A binder for this site on the lipocalin-like domain-containing protein from Chryseobacterium faced a mixed surface, where largely β-strand segments presented aliphatic and aromatic side chains among many carboxylates. Covering nonpolar groups is generally favorable, but stripping water from the charges beside them is costly.

The target sequence: MIKKTLFLSIATLSLFACNNDDNDNNQKIEASIVGKWQPSKYMAYSGKDGSIIASESSDANVCDKKGFIDIAANGKIHEISYYGNAESECKLDTDTTTDYTYDASSKTIQVKYDGSTEVSTIKKLTATELEVIQELTDVNGDGIKDEITAIYKRL

The starting nanobody: QVQLVESGGGLVQPGGSLRLSCAASGFYISGFRMTWVRQAPGKGPEWIATILSVLLTSYDDSTKGRFTISRDNAKNTLYLQMTSLKPEDTALYYCAKRSRFSLVPSKGGFDYRGPGTQVTVSS

Structure prediction before any mutation:
């Protein structure tokens, strides 16, 4: 992986509002990125066949799970993270707020910090789960980039 | 408190080798994405390499094949092995910590980084 790619897309608004035009709540009920999300798993998938690379996958530990990502409709992400190996040892790592944009058509999140923009691609978004691709890199030596993801659960 | 302390820099001739170390305290490096970044005078920070696990590494093209990132979890230390050094590799080299679950990776500006170690490549 050479450089992070700035994926500039036409920003679209989040799909939070119910539209009452049909009078039966037949609006598109699309999963929204807005909300609080708790770390759940870190996963690696083979780029060749999509199989799980178990040696590069792990569950979030007790300290990871004390953290969250709060994606707000106003264009802010608040991240709180902790580090440690046991609940009595968890110490605050990060408490930051950054600007973001979301492009629903490309399923990408643009997070801005300190003059840079990071682009994360959403692999999966449901009412309860958010999975984002954090890296594309060959971890099993087959010459095909593998997907390294973080999975979050909605709080 | 989180600390990252780099060492192993110095003056080296073109074609030479150096191994940089980044000693971490206050956290276990195995639980984080760890990154090497360099900054030459008058230039912005330049990402070099990131390691997530023994098998999961990524490199910038300009140093790929010459630089190798690694870590020793028992010593809580990150390494950058540099070979075939060129004058354009002259820079302050520092390590940075990133959460595995953060959408905001640590990079050159606001990050959890050390003070760096100077590498100077000249005859």
């Amino acid at each position: 992986m050479i450089k992070k790619t700035l994926f500039l897309s036409i920003a679209t608004l989040s799909l939070f509002a119910c539209n009452n035009d049909d009078n039966d709540n037949n609006q598109k009920i699309e999963a929204s990125i807005v909300g609080k999300w708790q770390p759940s798993k870190y996963m690696a998938y083979s780029g060749k066949d999509g199989s799980i690379i178990a040696s590069e996958s792990s569950d979030a530990n007790v300290c990871d799970k004390k953290g969250f990502i709060d994606i707000a409709a106003n264009g802010k992400i608040h991240e709180i993270s902790y580090y440690g190996n046991a609940e009595s040892e968890c110490k605050l790592d990060t408490d930051t707020t950054t600007d973001y944009t979301y492009d629903a058509s490309s399923k990408t999140i643009q997070v801005k910090y300190d003059g840079s923009t990071e682009v994360s691609t959403i692999k999966k978004l449901t009412a309860t789960e958010l999975e984002v691709i954090q890296e594309l890199t060959d971890v099993n030596g087959d010459g095909i980039k593998d997907e390294i993801t973080a999975i979050y659960k909605r709080l | 408190q989180v600390q990252l302390v780099e060492s192993g820099g110095g003056l080296v001739q073109p074609g030479g080798s150096l191994r940089l170390s980044c000693a971490a305290s206050g956290f276990y490096i195995s639980g984080f994405r760890m990154t090497w970044v360099r900054q030459a005078p008058g230039k912005g920070p330049e990402w070099i390499a990131t390691i997530l696990s023994v098998l999961l590494t990524s490199y910038d093209d300009s140093t790929k094949g010459r630089f190798t990132i690694s870590r020793d979890n028992a010593k809580n230390t990150l390494y950058l092995q540099m070979t075939s050094l060129k004058p354009e590799d002259t820079a302050l080299y520092y390590c940075a910590k990133r959460s595995r679950f953060s959408l905001v990776p640590s990079k050159g500006g606001f990050d959890y980084r050390g003070p760096g170690t100077q590498v100077t490549v000249s005859s």

Nothing was measured experimentally; all structures and binding effects were computational predictions. Each candidate was compared with the baseline, the best design up to that point. Numbering ran sequentially along each chain, and all mutations were in the binder.

The first candidate had glutamine in place of Leu103, a CDR3 residue that rested against target Ile69. As a result, much predicted affinity was lost. No reliable pose emerged, but a polar amide probably suited this nonpolar contact poorly.

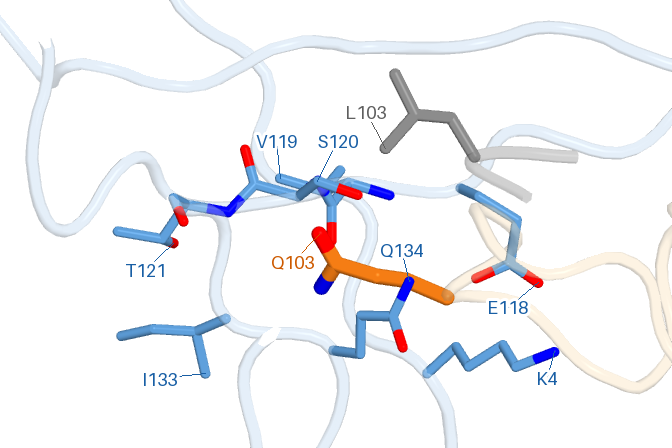
Glutamine (orange) in place of Leu103 (gray), overlaid on the earlier pose, with target residues including Val119, Ser120 and Gln134 (blue). Only one of the repeated predictions is pictured each time, with dashes for its possible hydrogen bonds; the text counts only contacts that most of the models share.

Glutamate went in place of CDR3's Pro105, which lay against target Glu118 and made a backbone hydrogen bond to Tyr113. The binder bearing it was predicted to stick about as well as the baseline, which was retained. In a shifted pose, the glutamate grazed target Gln134, while binder Ser106 took over the Glu118 contact, perhaps compensating.

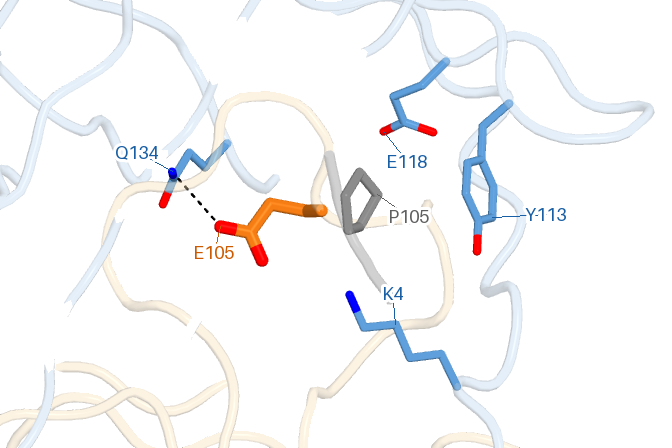
Glutamate in place of Pro105, with target Tyr113, Glu118 and Gln134.

In CDR1, aspartate was tried in place of Gly31, which had no steady partner. This mutation strengthened predicted binding and joined the baseline. The pose moved and Asp31 only brushed target Gly84, so the gain may have reflected a less flexible loop.

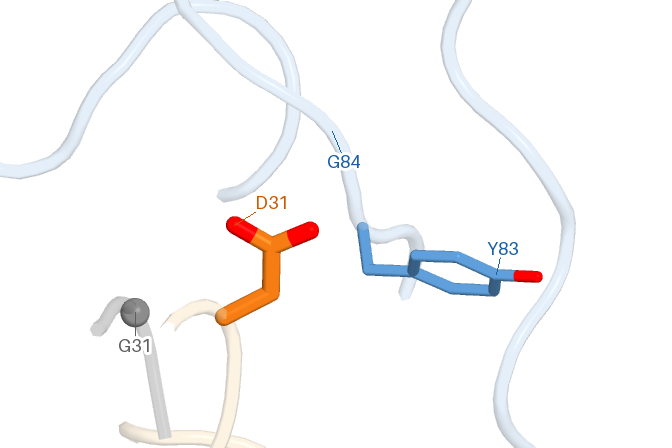
Aspartate in place of Gly31, near target Tyr83 and Gly84.

The next candidate combined arginine in place of Val54 (CDR2) with tyrosine in place of Phe110 (CDR3); neither old residue had a lasting target contact. With this pair, the modelled binder ended up binding better, and both were kept. In a shifted pose, Arg54 made a backbone hydrogen bond to target Glu56 and Asp31 bonded to target Asn61, while Tyr110 found no partner. Positive charge may have suited the acidic surface, but neither mutation was tested alone.

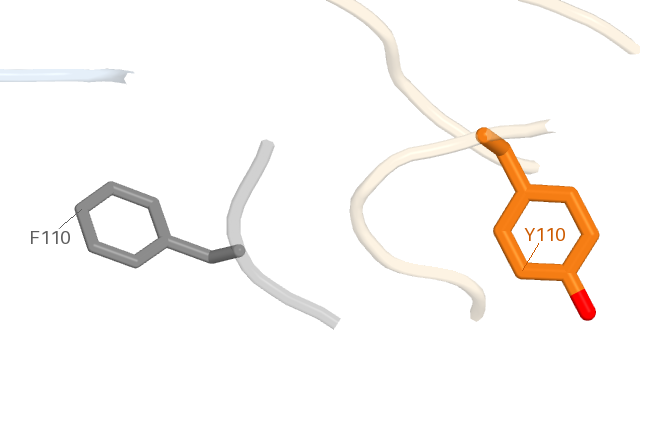
Tyrosine in place of Phe110, with the old binder overlaid on the new pose and no target residue nearby.

Proline went in place of Leu52, which sat in CDR2 against target Tyr42, Glu135 and Ile148. The computed call was far worse. Proline met target Thr137 and Val139 instead, and several CDR1 contacts vanished, suggesting that its constrained ring changed how the loops were seated.

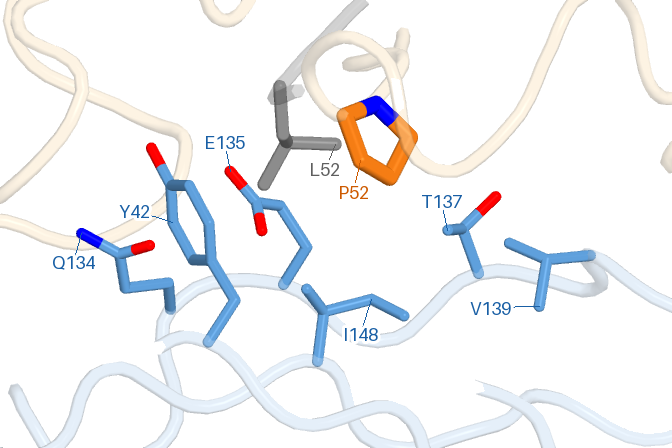
Proline in place of Leu52, with target Tyr42, Glu135, Thr137, Val139 and Ile148.

Another candidate had tyrosine in place of CDR3's Phe101, whose ring nestled among target Pro39, Ser40, Lys41, Tyr42, Ser58 and Tyr152. The swap gave a much weaker predicted binder. Tyrosine kept Pro39 but otherwise changed neighbors, hydrogen bonding to the backbone of target Asp64 and Lys65. Accommodating the hydroxyl apparently cost more than those bonds returned.

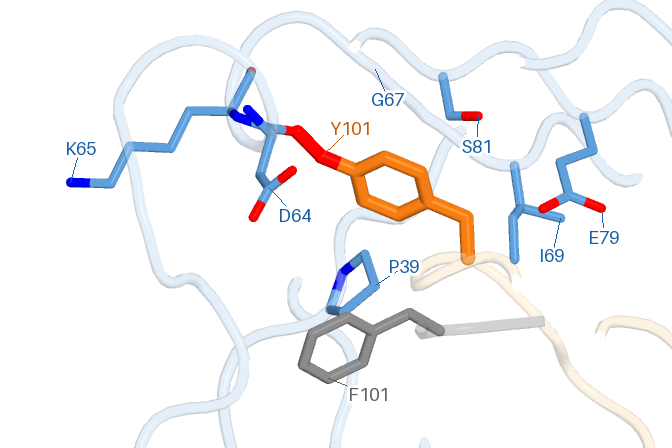
Tyrosine in place of Phe101, with target Pro39, Asp64, Lys65 and Ile69.

Alanine in place of Phe101 came together with tyrosine in place of Leu103. Both old residues touched target Tyr152, and the leucine also reached Ile69 and Val132. As a result of the pair, computed affinity fell sharply. The binder could not be placed reliably; removing one ring and crowding in another could each have disturbed the nonpolar packing.

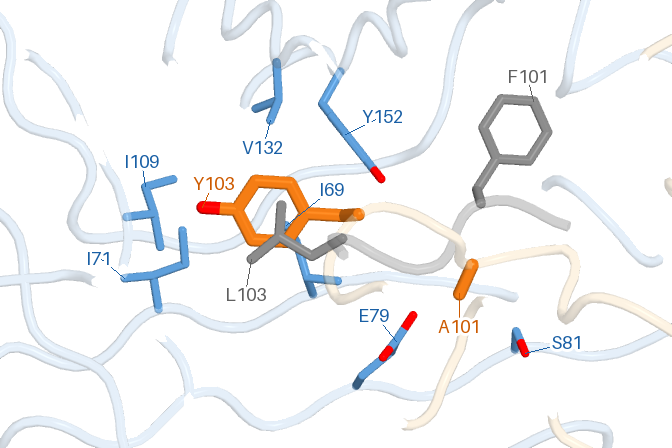
Alanine in place of Phe101 and tyrosine in place of Leu103, with target Ile69, Val132 and Tyr152.

Also in CDR3, proline in place of Arg98 accompanied asparagine in place of Pro105. The arginine had skimmed target Tyr113, and Pro105 had leaned on target Gln134. The binder bearing both was predicted to stick far worse than the baseline. The pose shifted, leaving Pro98 without a partner and Asn105 just reaching target Glu118. Either proline change could have reshaped the loop.

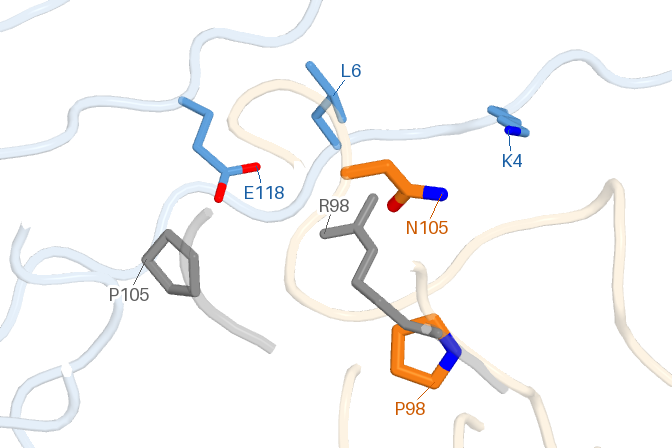
Proline in place of Arg98 and asparagine in place of Pro105, overlaid in the new pose with target Lys4, Leu6 and Glu118.

Proline was tried in place of Arg33, a CDR1 residue hydrogen bonded to target Tyr42 and Gln134. This weakened modelled binding. Proline, which cannot donate hydrogen bonds, kept only a glancing contact with Tyr42, and the missing bonds likely explained the loss.

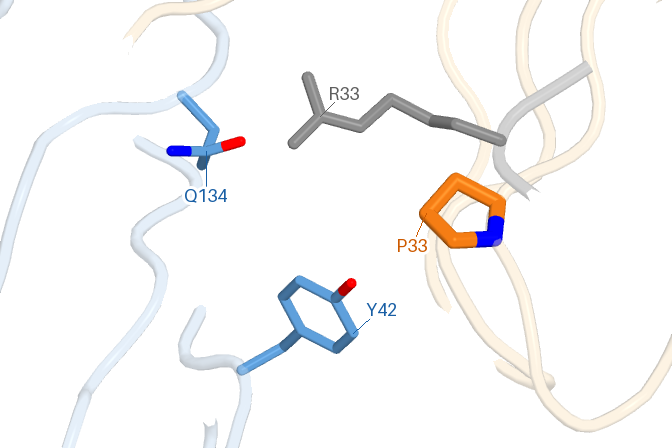
Proline in place of Arg33, with target Tyr42 and Gln134.

As for leucine in place of Pro105, which rested on target Gln134, the binder ended up binding worse in the prediction. Leucine found no stable contact. Since glutamate had been tolerated on an earlier baseline, a poor fit for leucine seemed likelier than a strict need for proline.

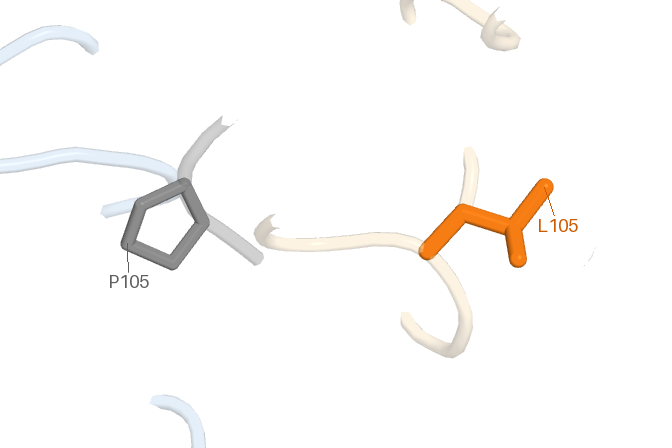
Leucine in place of Pro105, overlaid in the new pose with no target residue nearby.

Tryptophan went in place of CDR2's Leu56, which touched target Tyr42 and Ile148. The predicted verdict was worse. The indole kept both partners and added Ala54 and Val139, but binder Leu55 lost its backbone hydrogen bond to target Glu56. The extra bulk may have displaced the neighboring backbone.

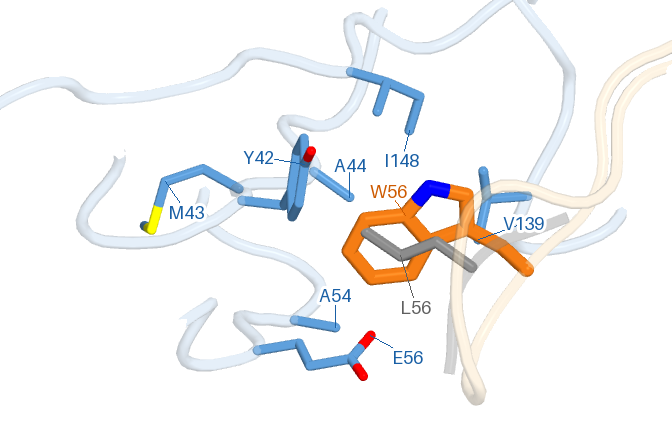
Tryptophan in place of Leu56, with target Tyr42, Ala54, Val139 and Ile148.

Glutamate in place of Phe101 exchanged the ring lying among target Pro39, Tyr42 and Tyr152 for a carboxylate. With this swap, the binder was expected to be far weaker. The pose shifted and glutamate retained only Pro39, probably because a charged group could not substitute for aromatic packing.

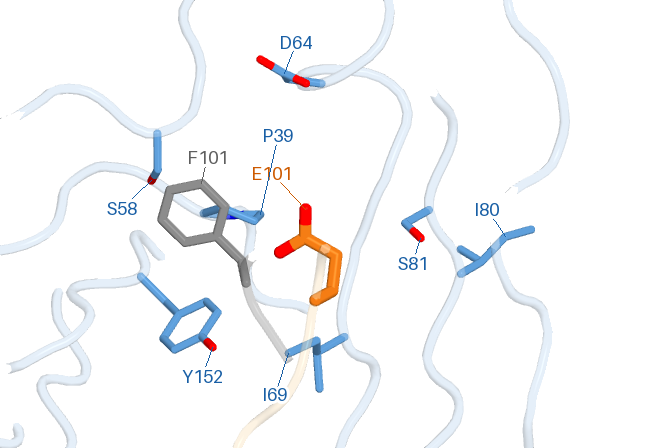
Glutamate in place of Phe101, with target Pro39, Asp64, Ile69 and Tyr152.

Isoleucine in place of Asp31 was paired with lysine in place of CDR3's Ser99. The aspartate had hydrogen bonded to target Asn61 and the Gly84 backbone, the serine to target Ser81, Asp93 and Thr94. As a result of the two mutations, predicted affinity dropped steeply. Isoleucine made only faint contacts and lysine lay against Thr94, so either set of lost bonds could have been responsible.

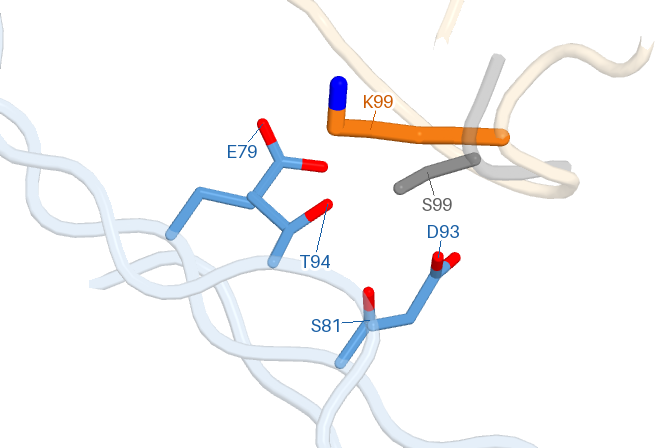
Lysine in place of Ser99, with target Ser81, Asp93 and Thr94.

In CDR2, aspartate went in place of Ser53, which touched target Tyr42 and hydrogen bonded to Glu56. The binder bearing it was computed to stick far worse than the baseline. Asp53 pressed against Glu56, most likely trading a hydrogen bond for repulsion between carboxylates.

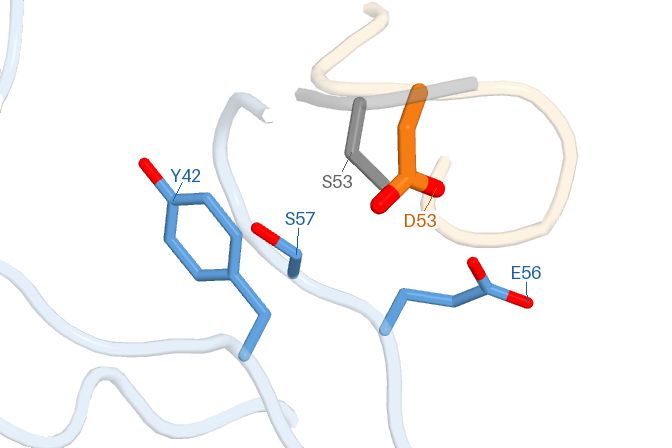
Aspartate in place of Ser53, with target Tyr42, Glu56 and Ser57.

Asparagine was tried in place of Arg54, which made a backbone hydrogen bond to target Glu56. The mutation weakened predicted binding. Asparagine merely brushed target Ala54 and Glu56, suggesting that arginine's charge had helped hold CDR2 against this strand.

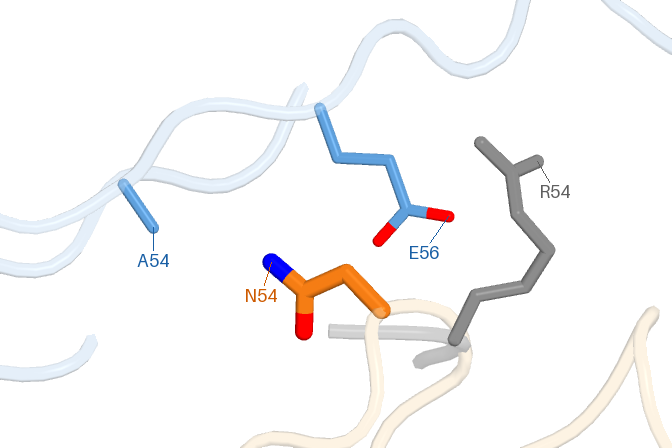
Asparagine in place of Arg54, with target Ala54 and Glu56.

As for methionine in place of Gly108, a CDR3 residue that grazed target Glu118, the modelled binder ended up binding better and became the baseline. Methionine had no steady partner, but binder Leu103 reached target Ile71, and backbone hydrogen bonds formed to target Glu79 and Asp93, while some CDR1 and CDR2 contacts lapsed. The benefit was probably indirect, through the shape of CDR3.

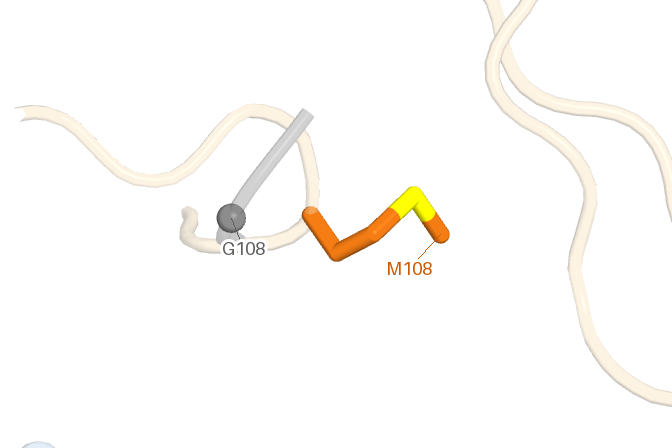
Methionine in place of Gly108, overlaid in the new pose with no target residue nearby.

Serine went in place of Asp31, which in this baseline only skimmed target Tyr83. The computed call was far worse. Serine lightly touched target Asp59 and Asp64, and salt bridges elsewhere to target Asp64 and Asp138 disappeared. Aspartate may have helped orient the binder, though its own contacts did not explain so large an effect.

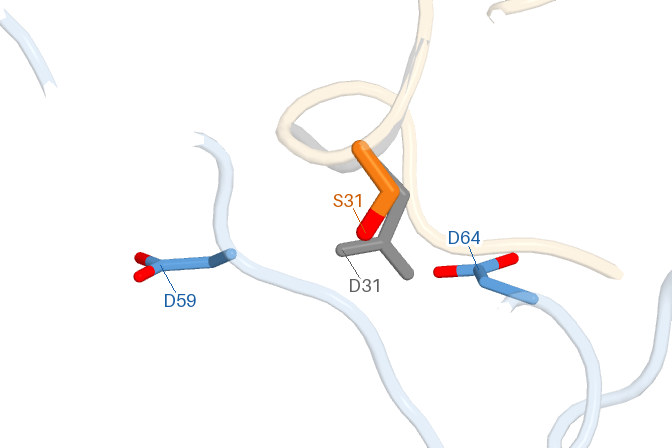
Serine in place of Asp31, overlaid in the new pose with target Asp59 and Asp64.

Glutamate was tried in place of Ser30, a CDR1 residue without a lasting target contact. Swapping it in gave a stronger predicted binder, and it was kept. Glu30 also lacked a partner, and although binder Ser53 settled against target Tyr42, the contacts did not clearly explain the gain.

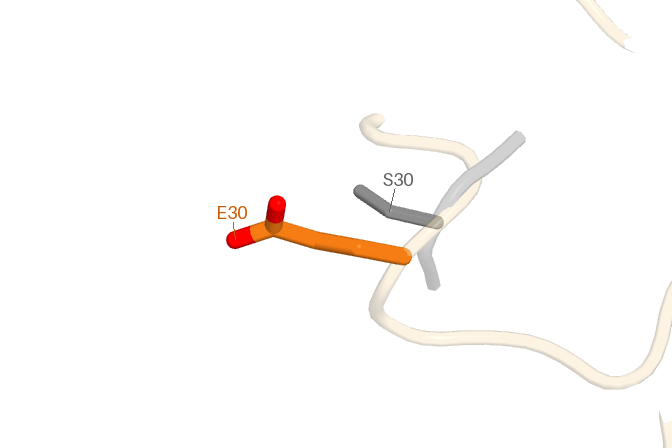
Glutamate in place of Ser30, with no target residue nearby.

That candidate was the best overall, carrying Glu30, Asp31, Arg54, Met108 and Tyr110. Its interface was modelled with confidence, and it was predicted to bind far better than the starting nanobody.

Its sequence: QVQLVESGGGLVQPGGSLRLSCAASGFYIEDFRMTWVRQAPGKGPEWIATILSRLLTSYDDSTKGRFTISRDNAKNTLYLQMTSLKPEDTALYYCAKRSRFSLVPSKMGYDYRGPGTQVTVSS

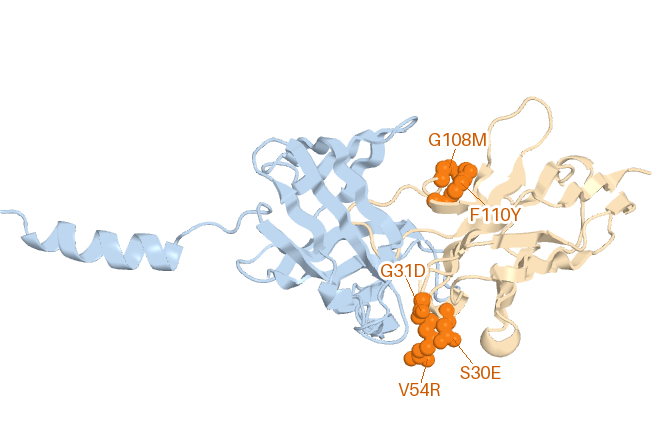
The final complex, with the target pale blue, the binder pale orange and side chains differing from the start as orange spheres.

Overall, the predictions favored a nonpolar CDR3 core: phenylalanine at 101 against target Pro39 and Ile69, and leucine at 103 against target Ile69, Ile71 and Tyr152, with the unvaried Val104 packed alongside. In CDR2 they favored leucines at 52 and 56 on target Ile148, and a small hydrogen bond donor at 53 plus arginine at 54 beside target Glu56. In CDR1 they favored aspartate at 31 and arginine at 33, bonded to target Asn61 and Gln134. Binder Lys64, Lys97, Arg100 and Lys107 paired with target carboxylates, while Glu30 and Met108 apparently helped without steady contact. The predictions disfavored polar groups at 101 or 103, negative charge at 53, tryptophan's bulk at 56, leucine at 105, and proline at 33 or 52.